# Reading a minibinder's interface with a phosphoribosyltransferase

The target is a phosphoribosyltransferase from an Omnitrophica bacterium: MSTLFQDRQGAGRRLGRQLKRRVARGENVVVLGLPRGGVPVAAEVARALDAVLDVLLVRKIGFPGHKELAVGAIAEGDFLVLNPSIFEEIPGGDAAKKETLDSLRKEEERKIEDLKNIYRATGDRQILKDRTVILVDDGLATGATMRVAAQAVRKQGVKRLIVAAPVAAPDAVELLSKEADEVVCLETPEPFMGVGRWFEEFDQVENDRVREILKSSRS

The starting design is a 69-residue minibinder: MYRGLTPVDIFHDDEDFEVILLQNYSGYYAILVRNKKTGEEEVFFFESKDRKAMAEISAILLRMFKRQQ

A model of the two together, with the target as the first chain:
């Protein structure tokens, strides 16, 4: 089975062309890349739309002892999303659960602050309220990470939420259609086999590259 | 059946509830929890290939799901 894209940049240019048909000329759009691999794709989308580019800094809050199960997520700007049903499964009474959550939250907030300092040494994050937000990743294997990202963005009062990726598993598209106003993907191959399988070049994107992309978009 | 997900284990199966471990082609797990009497079900997706973690999480998910019934 051959690849579908040369690299993230090429995939992003194609995705941007598709997305131009989904937004009105002059629409107030912010394009947010999920670090790290989503950012080069998002940059090409933002260029195609003549839109502002930023990163979305969001982290899952894992269930104590079982980090794969998300209790919620925290995004830059103190936007907290909880799954109340999963939160109730944390051991102990209400006070103990709150103490546990505060501890987990502080740890993830610290990691967000570290990333903020890496990516935004000279600038502030984009305010999302009343804007059209396009969340971009390089691919959606399960949609789990993008789902919590979408929920966190929704909490910020956006006007319209679009999730976009060059390639996605069909089940990820279905999951995310429940969270976003639209899901836009160029290809949904079966069997999916992983994101990197569909790219000829899929090297790891480093923090310095993300910082460079964001710096260039502001100039 | 969910496209691209194959059942690979049964974590729980009694008169009222079943919990099935699913796996996509990339090897990532999902967990299906179903109320057999109402037909209500929920699927939880994970970016994890750790079956032991899934087994431990499944107990949490089943308790949660029962409480919502």
């Amino acid at each position: 089975m051959s690849t579908l894209f040369q690299d993230r940049q090429g995939a992003g240019r194609r995705l941007g062309r598709q997305l131009k048909r989904r937004v009105a000329r002059g629409e107030n759009v912010v394009v947010l890349g999920l670090p790290r691999g989503g950012v080069p794709v998002a940059a090409e989308v933002a260029r195609a739309l003549d839109a502002v580019l930023d990163v979305l800094l969001v982290r899952k809050i894992g269930f104590p002892g079982h980090k794969e199960l998300a209790v919620g997520a925290i995004a830059e700007g103190d936007f907290l999303v909880l799954n109340p049903s999963i939160f109730e499964e944390i051991p102990g009474g209400d006070a103990a659960k709150k103490e546990t959550l505060d501890s987990l939250r502080k740890e993830e907030e610290r990691k967000i602050e570290d990333l903020k300092n890496i990516y935004r040494a000279t600038g502030d994050r984009q305010i999302l309220k009343d804007r059209t937000v396009i969340l971009v990743d390089d691919g959606l294997a399960t949609g789990a990470t993008m789902r919590v990202a979408a929920q966190a963005v929704r909490k910020q009062g956006v006007k319209r939420l679009i999730v976009a990726a060059p390639v996605a598993a069909p089940d990820a598209v279905e999951l995310l259609s429940k969270e976003a106003d639209e899901v836009v993907c160029l290809e949904t191959p079966e069997p999916f086999m992983g994101v990197g399988r569909w790219f000829e070049e899929f090297d790891q994107v480093e923090n310095d590259r993300v910082r460079e992309i964001l710096k260039s978009s502001r100039s | 059946m969910y496209r691209g997900l194959t059942p690979v284990d049964i974590f729980h199966d009694d008169e009222d509830f079943e919990v099935i471990l699913l796996q996509n082609y990339s090897g990532y797990y999902a967990i299906l929890v179903r109320n057999k009497k109402t037909g209500e079900e929920e699927v939880f997706f994970f970016e994890s290939k750790d079956r032991k973690a899934m087994a431990e999480i499944s107990a949490i998910l089943l308790r949660m799901f029962k409480r919502q019934q």

The binder's helix lies across target residues F63, H66 and L69 and reaches a target helix bearing S85, I86, E88 and E89. The binder's strands and loops meet the target's A141–T145 segment, its P191–G194 loop and its acidic D171.

Nothing here was measured: both the structures and the effects of mutations are computational predictions. Each mutant is built from the incumbent, the best binder so far, and compared with it.

## The threonine site and the helix face

With S26A+E47D, predicted binding is stronger. Binder E47 hydrogen-bonds to target T142 and T145. The shorter D47 keeps those bonds, adds one to the T145 backbone and forms a salt bridge with target K60. Binder A26 trades serine's bond to the target G194 backbone for nonpolar contact with F192 and M193, while binder N24 gains a bond to the target A141 backbone. Aspartate seems to fit this polar site better, though either mutation could contribute. Both carry forward.

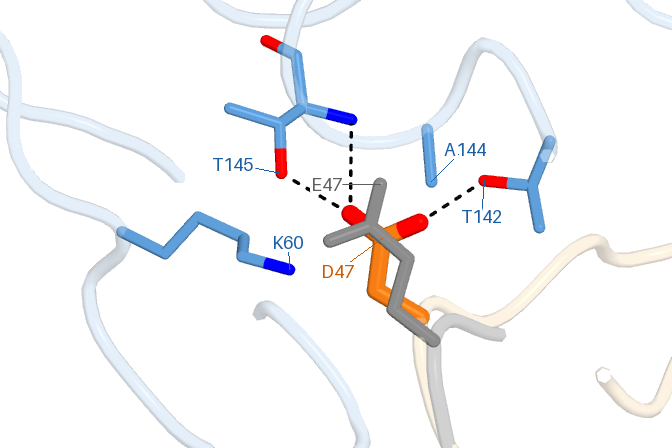
E47D beside target K60, T142 and T145, with the old side chain in gray, the new one in orange and target residues in blue. Throughout, dashed lines are the polar contacts of just the one model drawn; the text goes by what most predictions agree on, which may be fewer bonds.

F46R+R63Y+M64Y underperforms badly in silico. In the incumbent, F46 rests against target L69, R63 pairs with target E89, and M64 nestles among target S85, I86 and E89. The mutant cannot be placed reliably, perhaps because it puts a charge at a greasy contact, removes a salt bridge and adds bulky rings all at once.

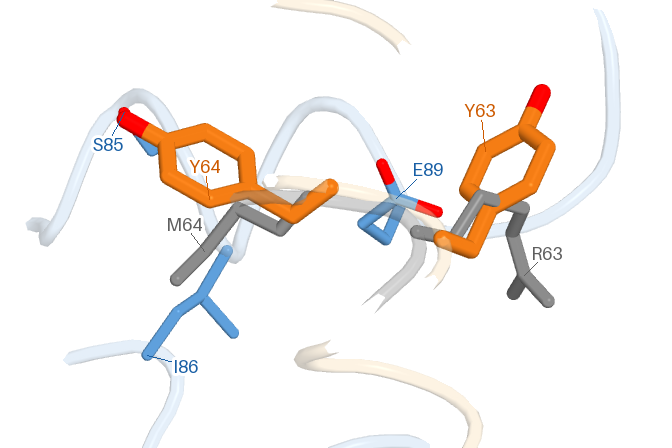
M64Y and R63Y, overlaid on the incumbent's pose, near target S85, I86 and E89.

A26V+D47Q+R67K is far inferior by the score. Binder Q47, longer and neutral, loses aspartate's whole network with target K60, T142 and T145, and V26 only grazes target M193. Binder K67 preserves the salt bridge to target E89 but lacks arginine's bond to the S85 backbone.

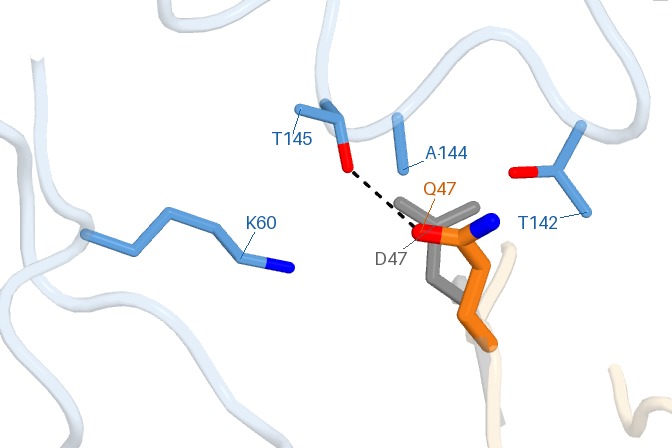
D47Q with target K60, T142, A144 and T145.

Y25L+R67A is expected to hurt. Binder L25 still touches target P191 and adds M193, but A67 gives up arginine's contacts with target S85, E88 and E89. That loss is the likelier cause, although the pair does not isolate it.

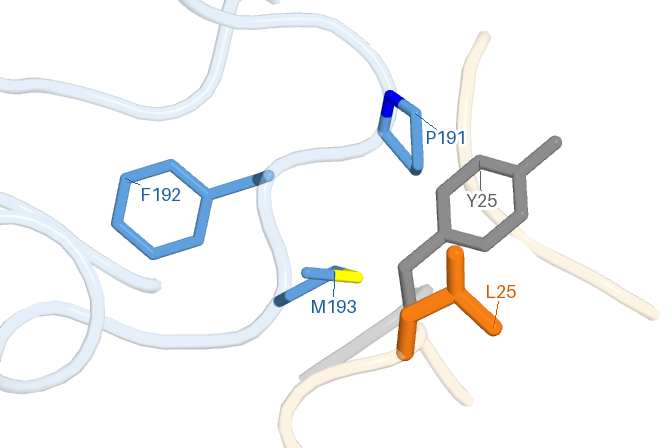
Y25L against target P191, F192 and M193.

Predicted binding is much weaker for D50H+I60E+M64H, and its placement is uncertain. Removing binder D50 might ease repulsion from target E68. However, binder I60 sits among target F63, H66, L69 and E89, where glutamate would bring a charge against nonpolar groups and another acid. Histidine at binder position 64 may also fit less readily than flexible methionine.

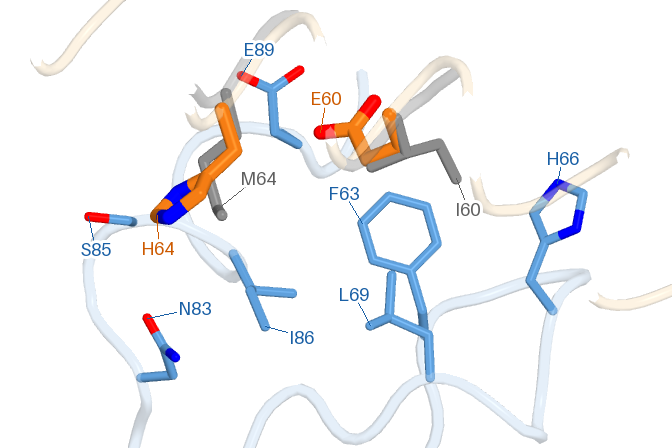
M64H and I60E, overlaid on the incumbent's pose, among target F63, H66, L69, S85, I86 and E89.

N24H+D47T+S48K also falls far below the incumbent by the score. All three positions lose hydrogen bonds: binder 24 to the target A141 backbone, 47 to target T142 and T145, and 48 to target E68. The salt bridge to target K60 disappears too, and binder K48 touches E68 without forming one of its own.

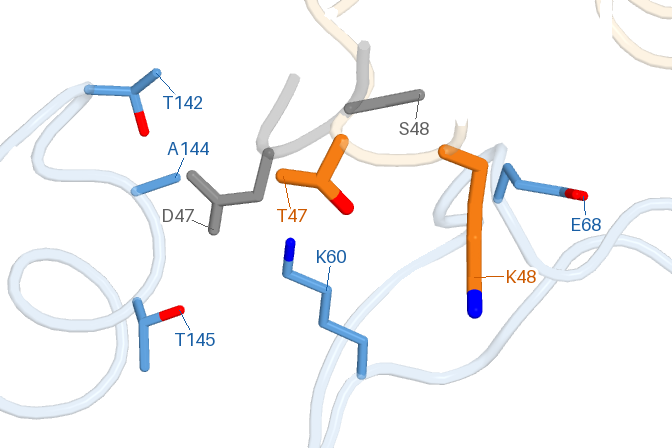
D47T and S48K with target K60, E68, T142 and T145.

## The binder's N-terminal loop

L5V+Q68S leaves predicted binding about the same. Binder V5 swaps side-chain contact with target D171 for a backbone hydrogen bond, and binder Y2 and G4 also engage D171. At the other end of the chain, S68 loses glutamine's bond to target S85. Gains and losses may cancel, and the incumbent stays.

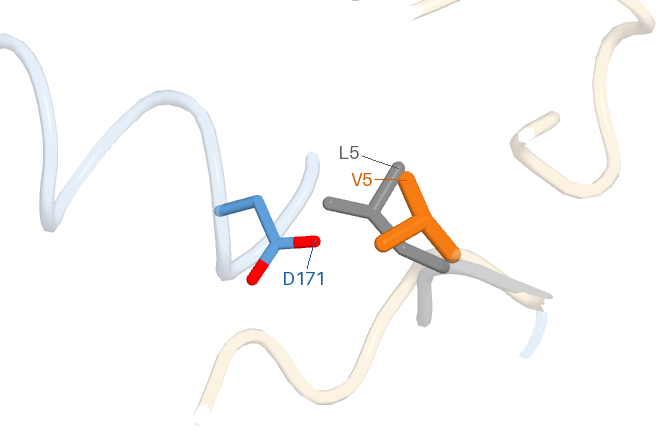
L5V next to target D171.

R3N+Y28F+D47V is expected to hurt severely. Binder N3 loses arginine's salt bridge to target E190, and F28 no longer holds against target A141 and T142. Binder V47 has neither the charge nor the side-chain oxygens to engage target K60 and the threonines, a plausible part of the decline.

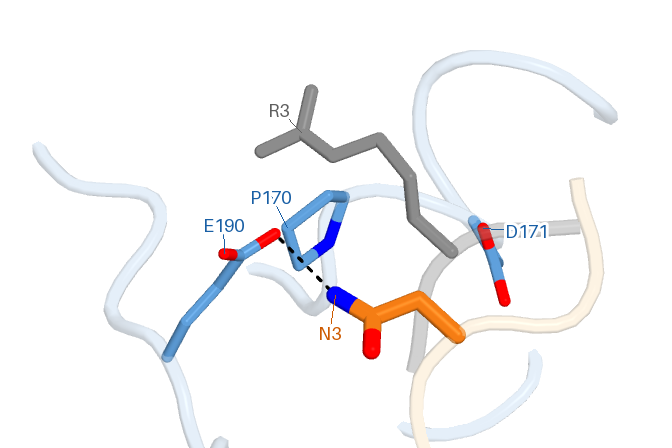
R3N near target P170, D171 and E190.

R3K+Y25S+K52E roughly ties in silico and is not kept. Binder K3 retains the salt bridge to target E190, while position 52 makes no lasting contact in either form. Binder S25 hydrogen-bonds to the backbone of target F192 and M193, and binder Y2 reaches target D171, E174 and K178. Extra contacts do not guarantee a better prediction.

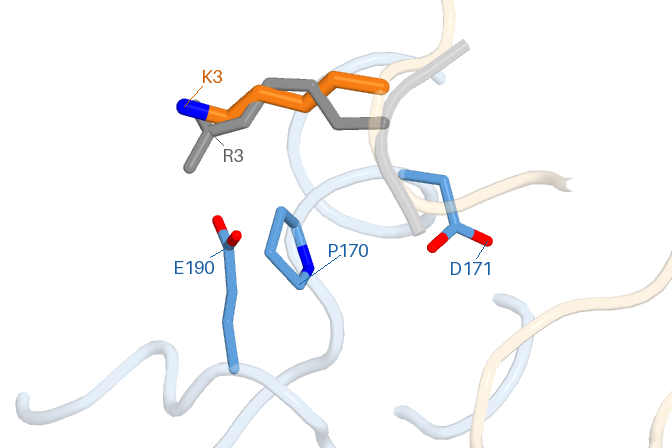
R3K near target P170, D171 and E190.

## Around the target's H66 and P191 loops

E56P+Q68L outperforms the incumbent in silico. Binder P56 touches target H66, as glutamate did, while L68 gives up a hydrogen bond and merely brushes target S85. These contacts do not explain the gain, and proline is usually unwelcome within a helix. Both mutations join S26A+E47D in the incumbent.

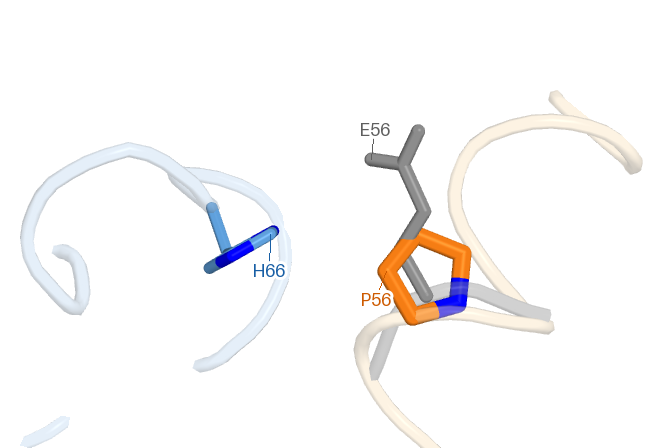
E56P beside target H66.

Y25S+A59K makes no clear difference to predicted binding. Binder S25 again bonds to the backbone of target F192 and M193 while staying against P191. Neither alanine nor lysine at binder position 59 engages the target consistently. The incumbent stands.

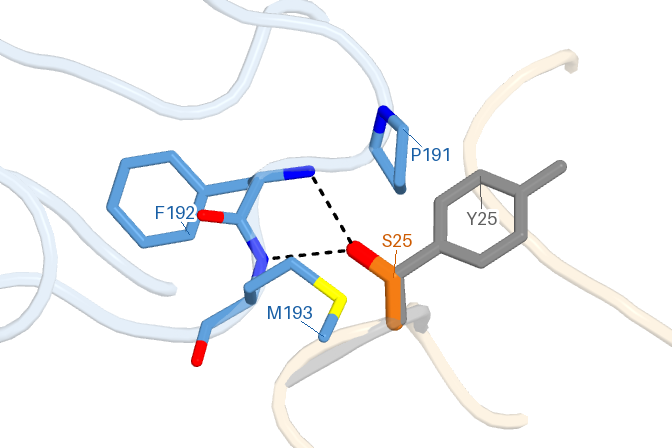
Y25S with target P191, F192 and M193.

For S48T+I60V, predicted binding is much weaker. Binder T48 loses the hydrogen bond to target E68, and the smaller V60 no longer reaches target H66. The whole binder shifts, losing contacts with target A141 and P191. Even conservative substitutions can apparently disturb distant parts of an interface.

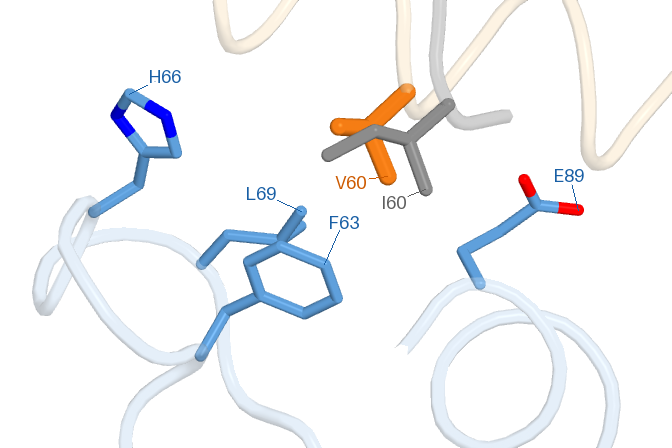
I60V among target F63, H66, L69 and E89.

Y2N+P56L+L68Y is inferior by the score. Binder N2 loses a marginal contact with target D171, L56 still meets target H66, and Y68 lies more fully against target S85. Such modest changes offer no clear explanation.

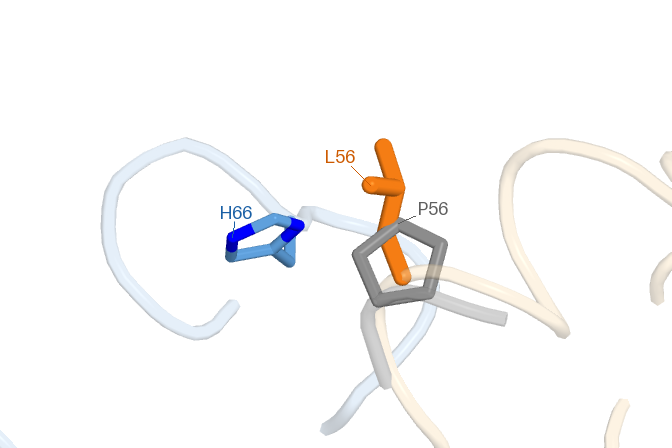
P56L beside target H66.

I60T+R63Q underperforms by a wide margin in silico, with no dependable binding orientation. Threonine puts a hydroxyl where binder I60 meets target F63 and L69, and glutamine removes the charge that pairs with target E89. Either could unseat the helix.

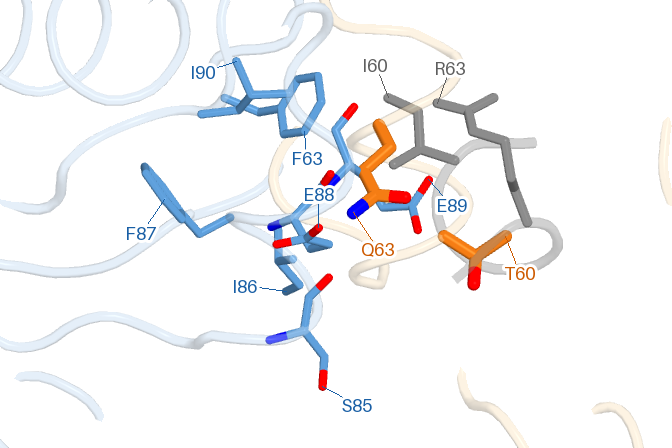
I60T and R63Q, overlaid on the incumbent's pose, near target F63, I86 and E89.

F46Q+L68S is expected to hurt greatly. Binder F46 lies against target L69, whereas Q46 only skims the area, and S68 loses a faint contact with target S85. Binder D47 and N24 also lose their bonds to the target backbone, suggesting that the aromatic ring helps position the nearby polar network.

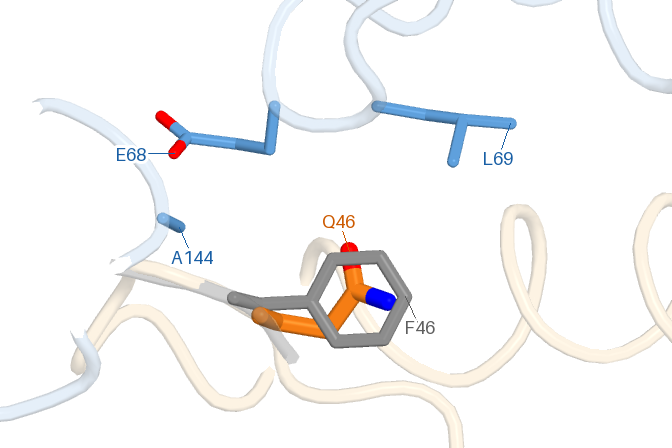
F46Q with target E68, L69 and A144.

## The target's M193 and D171 edges

L22K+Y25S+R51K is superior by the score, and all three mutations are kept. Binder S25 exchanges tyrosine's contact with target P191 for bonds to the F192 and M193 backbone, and binder Y2 settles against target D171, E174 and L175. Binder positions 22 and 51 have no stable target contact before or after. Because Y25S also appears in two mutants that tie, it cannot take sole credit; the accompanying mutations may matter.

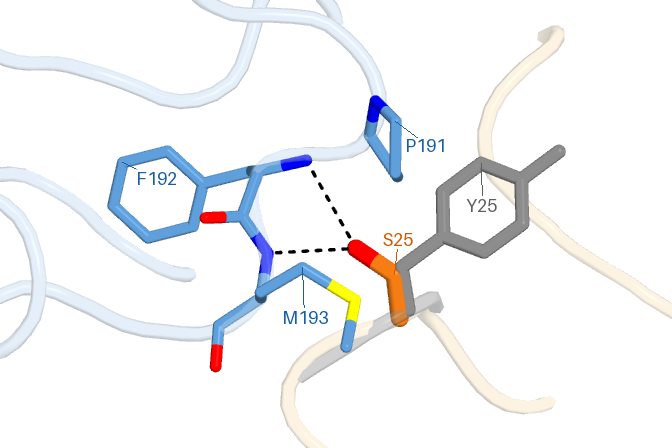
Y25S alongside target P191, F192 and M193.

R3Y+M54H makes predicted binding much weaker. Binder Y3 keeps the backbone bond to target D171 and adds contact with P170, while H54 loses a slight touch on target E68. Removing a positive charge near an acidic surface may contribute, but the contacts do not account for so large a drop.

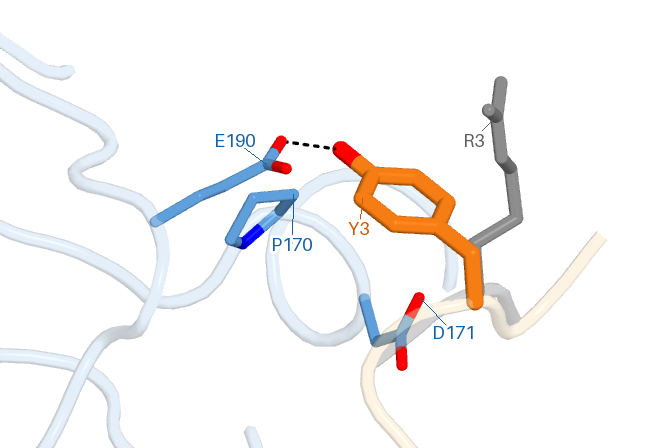
R3Y near target P170, D171 and E190.

## The whole interface

The best design carries L22K+Y25S+S26A+E47D+R51K+E56P+Q68L. It far outperforms the starting design in silico, and its interface is predicted with confidence.

Its sequence is: MYRGLTPVDIFHDDEDFEVILKQNSAGYYAILVRNKKTGEEEVFFFDSKDKKAMAPISAILLRMFKRLQ

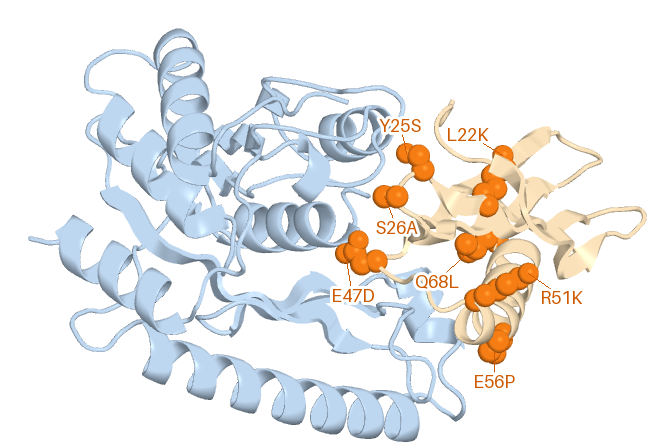
The final complex, with the target in pale blue, the binder in pale orange and side chains that differ from the start as orange spheres.

## What this target wants from a binder

Every mutant combines mutations, so preferences at single positions are inferences. The predictions favor aspartate at binder position 47, where a short, charged side chain joins target K60, T142 and T145. Mutants with glutamine, threonine or valine there all fare far worse. Binder N24 and Y28 support this site by meeting target A141.

Next to it, the predictions favor nonpolar side chains of the original size: binder F46 against target L69, I60 against target F63, H66 and L69, and M64 against target I86. Binder R63 and R67 supply positive charges for target E89.

At the edges, the favored design has small residues, S25 and A26, by target M193, with Y2 and R3 near target D171 and P56 at target H66, though their individual roles are less certain. Above all, the predictions argue against disrupting the binder's D47 network, putting polar or charged groups at its positions 46 and 60, shrinking I60, or stripping the positive charges that face target E89.